The target is a type II toxin-antitoxin system HicA family toxin from Microcystis aeruginosa.

Target sequence: MHECLSNQEINFARLLNAFEKAGFRITRQRKHITMTNGEQTITIPRANPVNAYTMAGIVKEAGLTIEEFLELL

Starting minibinder sequence: DKKYEKKLKKLIKKYMKKIKKGKGKKDLEKYIDKKINDFVDEAEELNKDIPDPYKRHKMVTKAERELDKKTDEWLKEN

Co-folded model of the target and the binder:
Amino acid sequence: MHECLSNQEINFARLLNAFEKAGFRITRQRKHITMTNGEQTITIPRANPVNAYTMAGIVKEAGLTIEEFLELL
Amino acid sequence: DKKYEKKLKKLIKKYMKKIKKGKGKKDLEKYIDKKINDFVDEAEELNKDIPDPYKRHKMVTKAERELDKKTDEWLKEN
Repeated sequence: MHECLSNQEINFARLLNAFEKAGFRITRQRKHITMTNGEQTITIPRANPVNAYTMAGIVKEAGLTIEEFLELL
Repeated sequence: DKKYEKKLKKLIKKYMKKIKKGKGKKDLEKYIDKKINDFVDEAEELNKDIPDPYKRHKMVTKAERELDKKTDEWLKEN
């Protein structure tokens, strides 16, 4: 179901905001941004836009469905 | 896959040596941040031929986390 993500140009800042709404907090900021919610740790590339397949994989690593993630954008 | 993993393990060792050379520097944190950013750039270049973008990202970030862990362990001892 990457088609919904492929139709949007989503940069890393929007990803960060969405994951913060999901309860994640930034733990490290370098070329990649590492976030955790205490159970899962995800890493977000600094890109504009973020590749849709990469984004979908990160969303699933965070424990969200694509639909849940889209509601947080 | 195993080809890229072997190269990334060698790169981790290379950058651990570089990081340890910073021992005693006035601003070690900035030195380490730069070295880890350089590692990420080189790791991304090594993996650029992997066609799956998520696999590329995951392999690089797994290696970055390993380097972070080794660096943190070294910092606890120094």

All structures and binding changes described here are computed predictions, not laboratory measurements.

## Mutant 1: V40I and A63G

Val40, in binder helix 2, rests against target Lys31, while Ala63 in helix 3 has no stable contact with the target. Together, V40I and A63G are predicted to be helpful, and this mutant becomes the current lead.

Ile40 lies against target His32, and binder Asp33 gains packing with target Arg30. In exchange, His32 loses a hydrogen bond from binder Glu44 and contact with binder Thr61. Isoleucine's extra carbon may help it reach the histidine ring, but its effect cannot be separated from that of A63G.

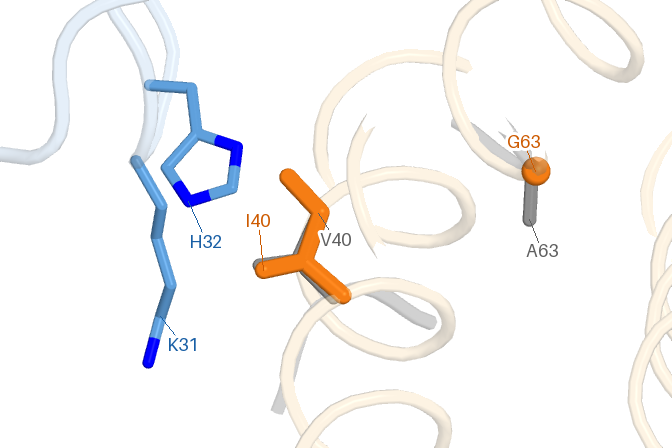
V40I and A63G, with old side chains in gray, new ones in orange, and target Lys31 and His32 in blue. In every panel, a dashed line is a polar contact in that particular model; the text counts only contacts that most of the models share.

## Mutant 2: E44I and D68R

In the current lead, Glu44 of helix 2 only grazes target His32, and Asp68 of helix 3 forms salt bridges with target Arg28 and Arg30. With E44I and D68R, predicted binding is sharply reduced, and neither is kept. No reliable bound arrangement emerges. A positive charge facing two arginines is the likeliest problem, although E44I may contribute.

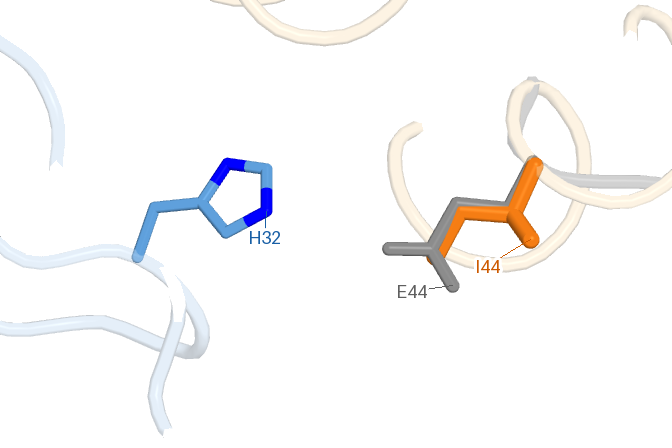
E44I overlaid on the current lead's pose, with target His32.

## Mutant 3: D41L and D72E

Binder Asp41 in helix 2 lies against target Lys31 and pairs with its charge, while Asp72 in helix 3 forms a salt bridge with target Arg28. The combination of D41L and D72E is expected to hurt and is dropped.

Glu72 preserves the bridge to Arg28, but Leu41 offers Lys31 only packing, and binder Asp33 loses its packing with target Arg30. Removing a negative charge beside the lysine may be the cost, though the longer acid at position 72 could also matter.

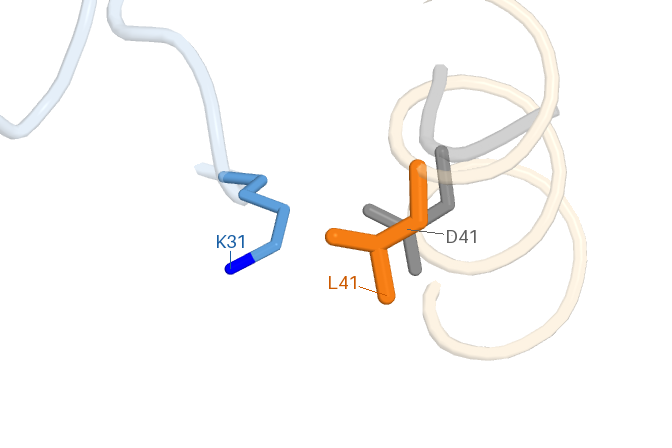
D41L beside target Lys31.

## Mutant 4: D33V and I36M

Asp33 and Ile36 of binder helix 2 both sit against target Arg30, with Asp33 adding a salt bridge. D33V with I36M is predicted to be harmful, so the current lead stands. Met36 still touches the arginine, whereas Val33 makes no lasting contact. The missing charge pair is a plausible cause, but neither mutation is tested alone.

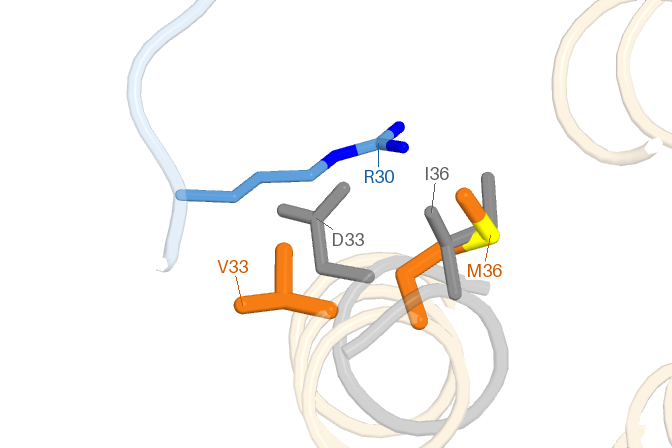
D33V and I36M around target Arg30.

## Mutant 5: D52N

D52N replaces an acid with its neutral amide at a binder loop position that has no consistent target contact. Predicted binding is essentially unchanged, and the current lead keeps Asp52. Asn52 finds no partner either, which suggests that this charge matters little to the interface.

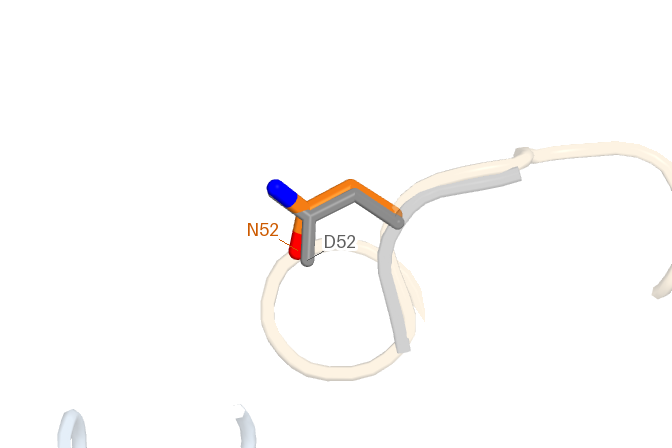
D52N, with no target residue near enough to draw.

## Mutant 6: Y54T

Tyr54 in binder helix 3 covers Thr54, Gly57 and Glu61 on a target helix and hydrogen-bonds to that glutamate. Y54T is expected to hurt and is not adopted. The binder's new threonine makes a hydrogen bond to the backbone of target Tyr53 but gives up the ring's contacts. A small polar side chain probably cannot cover the surface left open by target Gly57.

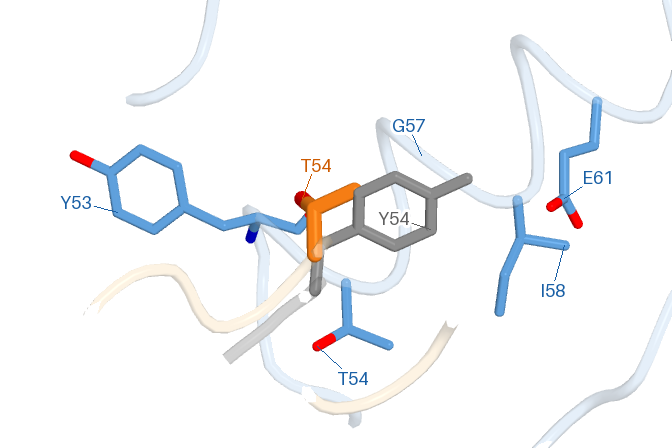
Y54T with target Tyr53, Thr54, Gly57, Ile58 and Glu61.

## Mutant 7: N37F and T61V

Binder Asn37 in helix 2 touches target Lys31 and hydrogen-bonds to its backbone. Thr61 in binder helix 3 leans on Thr43 in a target strand. N37F plus T61V is predicted to be very harmful, and both are discarded.

The mutant cannot be placed on the target with confidence. Valine is close to threonine in shape, while phenylalanine adds bulk and cannot make asparagine's hydrogen bond, so N37F is the more likely, though unproven, cause.

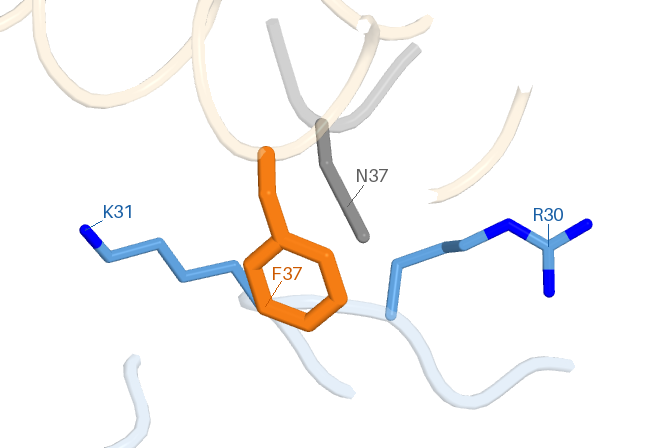
N37F near target Arg30 and Lys31.

## Mutant 8: K76A

K76A shortens a lysine near the end of binder helix 3 that does not steadily engage the target. The mutation is predicted to be harmless, but brings no clear gain and is left out. Ala76 also stays off the interface, which probably explains the indifference.

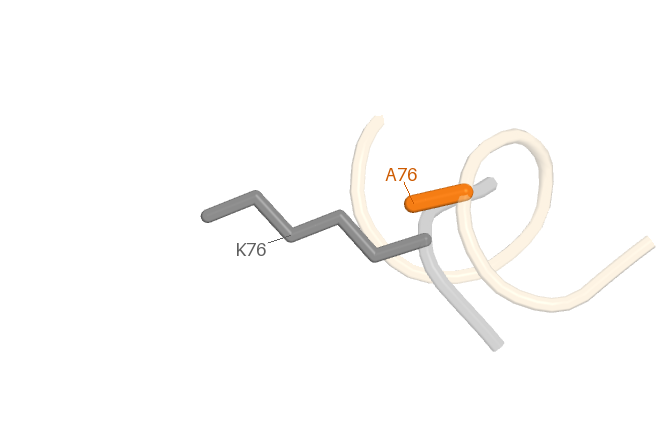
K76A, with no target residue in drawing range.

## Mutant 9: E64R

Glu64 in binder helix 3 lies against target His32 and forms a hydrogen bond with it. Reversing the charge with E64R is expected to hurt badly, and the current lead retains glutamate. The resulting complex is too uncertain to read contacts from. Arginine likely removes a hydrogen-bond acceptor for His32 while bringing a long, positive side chain toward an already basic loop.

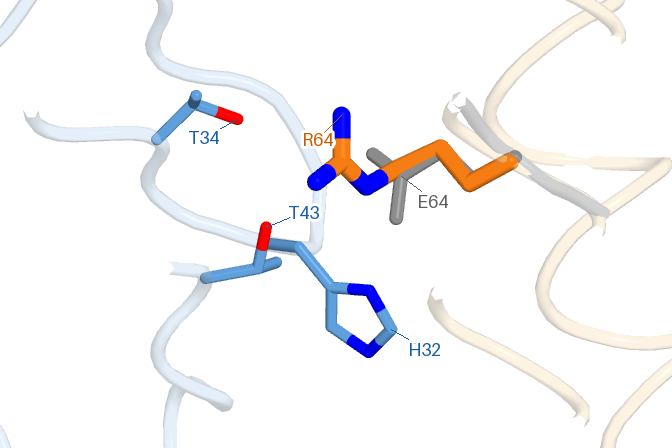
E64R overlaid on the current lead's pose, with target His32, Thr34 and Thr43.

## Mutant 10: N37G and K58G

N37G removes the helix 2 side chain that holds the backbone of target Lys31, and K58G removes a helix 3 lysine that just brushes target Glu61. Predicted binding is greatly reduced, so neither carries forward. No dependable binding mode is found. The loss of the Asn37 hydrogen bond could be responsible, as could the tendency of glycine to loosen helices.

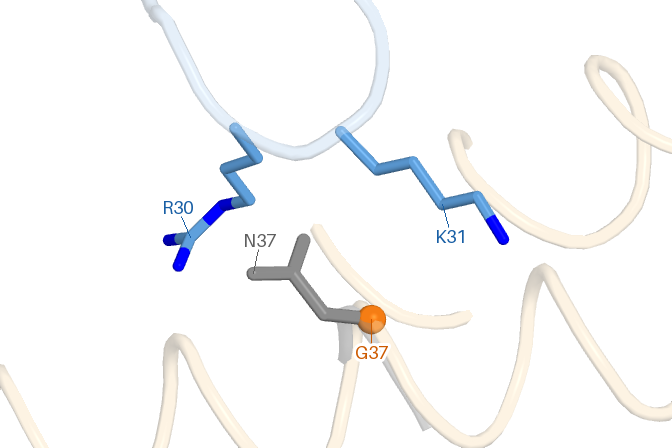
N37G near target Arg30 and Lys31.

## Mutant 11: Y54W

Y54W exchanges the binder tyrosine that covers target Thr54, Gly57 and Glu61 for a larger aromatic residue. Predicted binding is improved, and Y54W joins V40I and A63G in the current lead.

Trp54 keeps those packing partners and also reaches target Ile58, although the hydrogen bond to Glu61 disappears. Broad coverage of this target helix appears to be worth more than the bond made by tyrosine's hydroxyl.

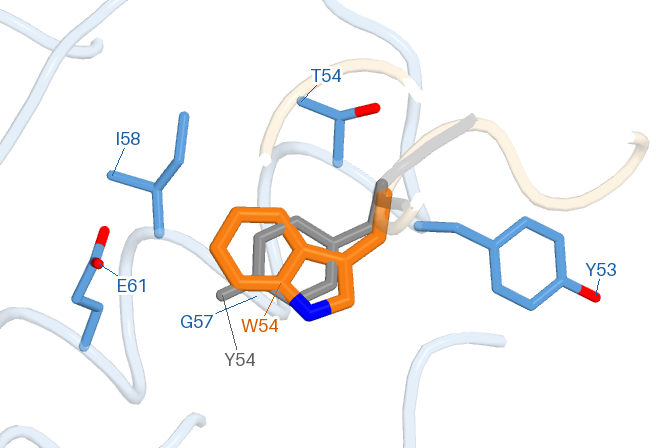
Y54W with target Tyr53, Thr54, Gly57, Ile58 and Glu61.

## Mutant 12: E44W and E64Q

Both mutations affect binder glutamates near target His32: Glu44 has only a glancing contact, while Glu64 provides packing and a hydrogen bond. E44W with E64Q is predicted to be severely harmful, and the pair is set aside.

The binder's placement becomes unreliable. Glutamine can still form hydrogen bonds, so the trouble may be the loss of negative charge beside a basic loop, or crowding by tryptophan. This mutant cannot distinguish the two.

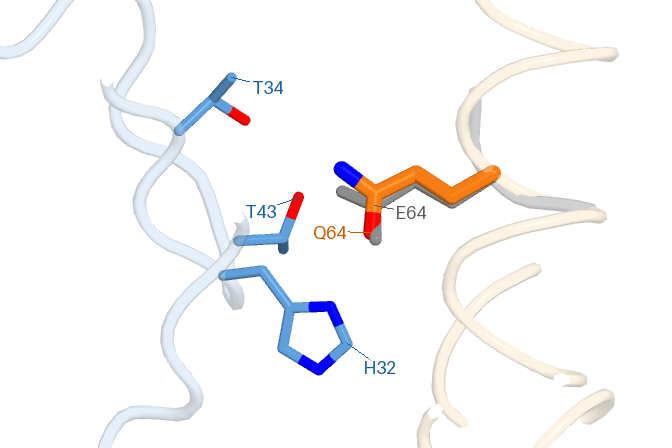
E64Q overlaid on the current lead's pose, with target His32, Thr34 and Thr43.

## Mutant 13: H57V

His57 in binder helix 3 nestles among target Pro45, Thr54 and Ile58 and hydrogen-bonds to the backbone of target Thr43. H57V is expected to hurt a great deal and is not kept.

Val57 reaches only target Thr54, and binder Pro53 loses its backbone hydrogen bond to that same residue. Valine seems too short to fill the space between the target's strand and helix, which may also unsettle neighboring contacts.

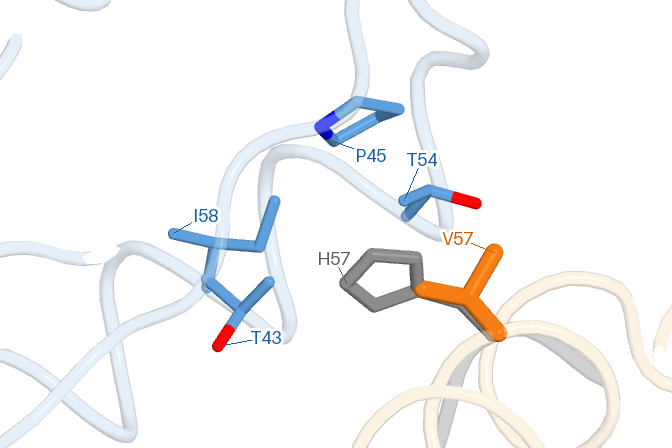
H57V among target Thr43, Pro45, Thr54 and Ile58.

## Mutant 14: K9D

K9D reverses a charge in binder helix 1, where Lys9 has no persistent contact with the target. It leaves predicted binding about the same, and the current lead stays as it is. Asp9 makes no stable contact either, consistent with helix 1 lying outside the binding face.

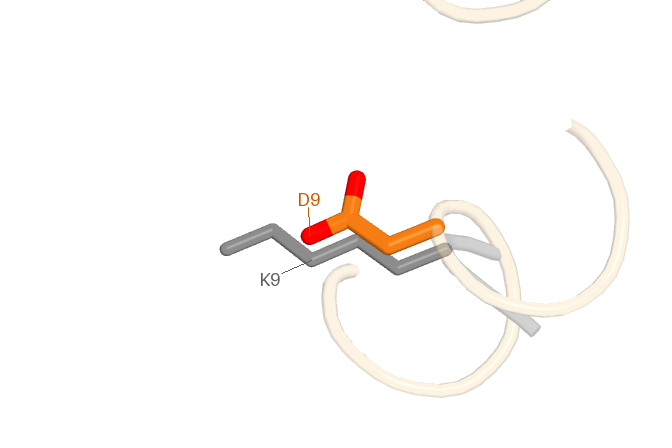
K9D, with no target residue close enough to show.

## Mutant 15: D41E and E44D

In binder helix 2, D41E lengthens the acid that forms a salt bridge with target Lys31, and E44D shortens the one that skims target His32. The pair is predicted to be harmless, with no clear benefit, and is not carried forward.

Glu41 touches Lys31 without the salt bridge, and Asp44 now lightly contacts that lysine. Since both positions remain acidic, negative charge near Lys31 may matter more than one particular bridge, a reading that also fits mutant 3.

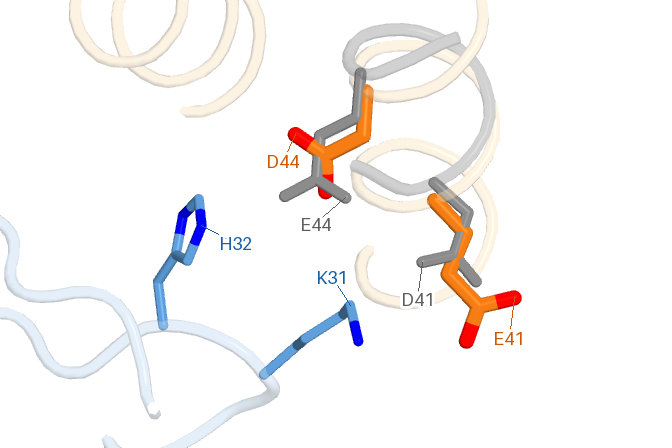
D41E and E44D with target Lys31 and His32.

## Mutant 16: I36V and H57F

I36V trims the helix 2 residue resting on target Arg30. H57F replaces the helix 3 histidine that bonds to the backbone of target Thr43 and touches target Pro45, Thr54 and Ile58. These mutations are expected to help, and both enter the current lead.

Val36 still meets Arg30. Phe57 gives up the hydrogen bond but keeps the other contacts and adds packing against target His32 and Thr43. Taken with H57V, this suggests that a space-filling ring matters more here than the hydrogen bond, although I36V may share the credit.

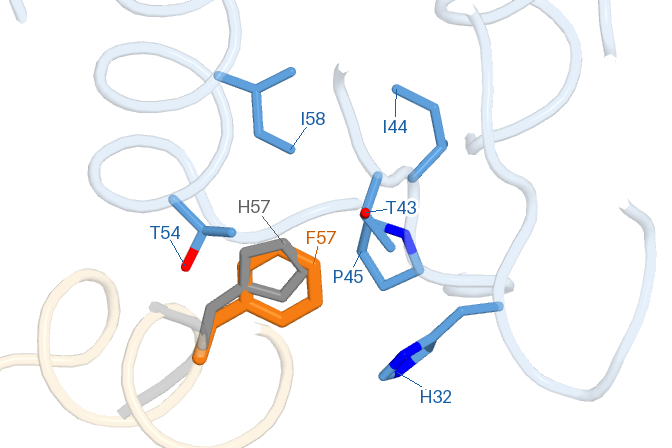
H57F among target His32, Thr43, Ile44, Pro45, Thr54 and Ile58.

## Mutant 17: I50V and W54Y

Binder Ile50 sits in a loop without a steady target partner, and binder Trp54 spans target Thr54, Gly57, Ile58 and Glu61. With I50V and W54Y, predicted binding is strongly reduced, and the current lead is retained.

Tyr54 touches target Tyr53, Thr54 and Gly57 but no longer Ile58 or Glu61, which may account for some of the loss. Val50 remains off the target, so the contacts do not explain any part it plays.

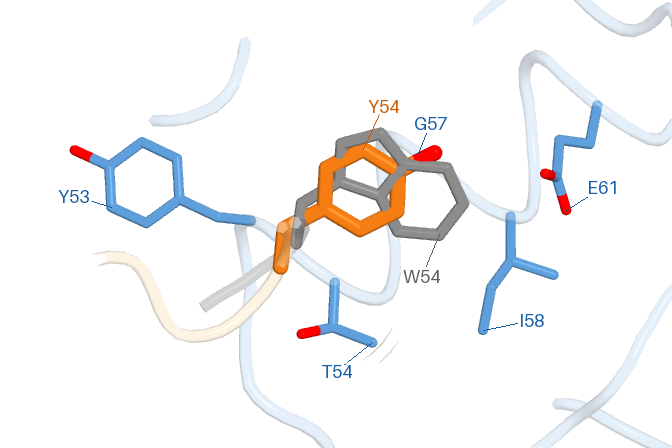
W54Y with target Tyr53, Thr54, Gly57, Ile58 and Glu61.

## Mutant 18: E64H and D68N

E64H and D68N replace two acids in binder helix 3: Glu64, which hydrogen-bonds to target His32, and Asp68, which bridges target Arg28 and Arg30. The combination is predicted to be highly harmful and is rejected. It yields no trustworthy docked structure. Both replacements are polar, so this basic patch probably needs actual negative charge, though the share of each mutation is unknown.

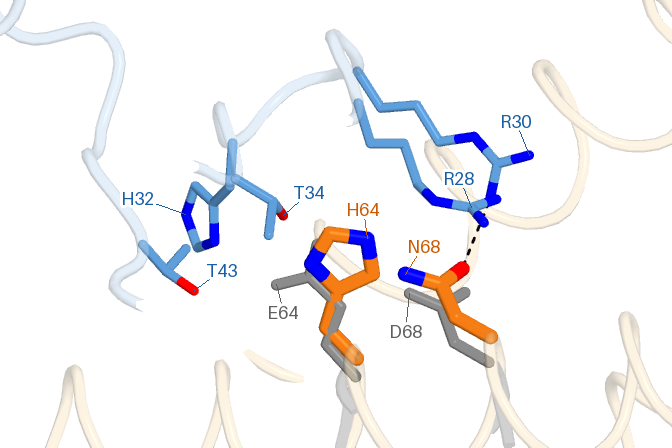
E64H and D68N with target Arg28, Arg30, His32, Thr34 and Thr43.

## Mutant 19: W54Y

Here W54Y is made alone, replacing the binder tryptophan that lies across target Thr54, Gly57, Ile58 and Glu61. It is expected to hurt, so Trp54 stays.

Tyrosine again contacts target Tyr53, Thr54 and Gly57 and misses Ile58 and Glu61, supporting the idea that the larger ring fits this helix better. The loss is smaller than in mutant 17, which implies that I50V adds a cost there, perhaps through the packing of the binder's own loop.

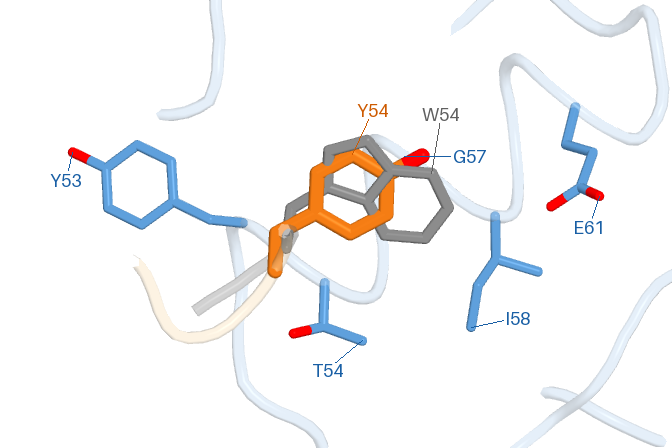
W54Y beside target Tyr53, Thr54, Gly57, Ile58 and Glu61.

## The resulting design

The best design overall is mutant 16, which carries I36V, V40I, Y54W, H57F and A63G. Its predicted binding is greatly improved over the start, and its interface is modelled with confidence.

Final sequence: DKKYEKKLKKLIKKYMKKIKKGKGKKDLEKYIDKKVNDFIDEAEELNKDIPDPWKRFKMVTKGERELDKKTDEWLKEN

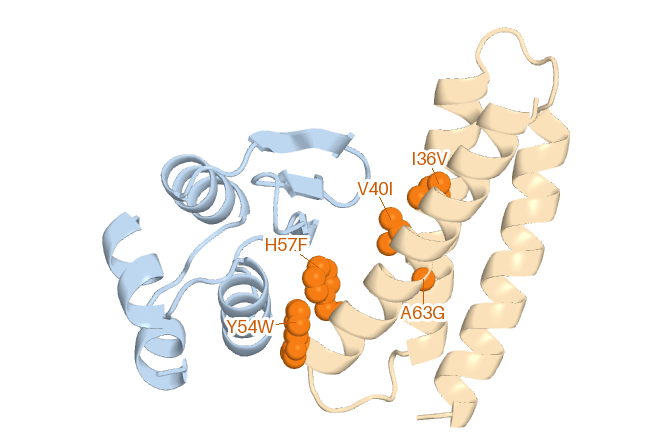
The whole final complex, with the target in pale blue, the binder in pale orange, and side chains that differ from the start as orange spheres.

## What the target wants from a binder

The predictions favor two large aromatic residues in binder helix 3. Tryptophan at position 54 covers the target helix around Gly57, and phenylalanine at 57 fills the adjoining space bounded by target His32, Thr43, Pro45, Thr54 and Ile58.

They also favor acids facing the target's basic stretch: binder Asp33, Asp68 and Asp72 for Arg28 and Arg30, Glu64 for His32, and aspartate or glutamate at 41 and 44 near Lys31. Binder Val36 and Ile40 supply modest hydrophobic packing along that stretch, and Asn37 holds its backbone. Binder Pro53, Thr61 and Arg65 make further contacts, and Lys58 pairs with target Glu61 in the final model, but none of these is tested individually.

The predictions disfavor small side chains at binder positions 54 and 57, and fall steeply for every mutant that neutralizes or reverses Glu64 or Asp68 or replaces Asn37, although most of those carry a second mutation. The changes tried off the interface at 9, 52 and 76 make little predicted difference, while Ile50 appears worth preserving despite having no steady partner on the target.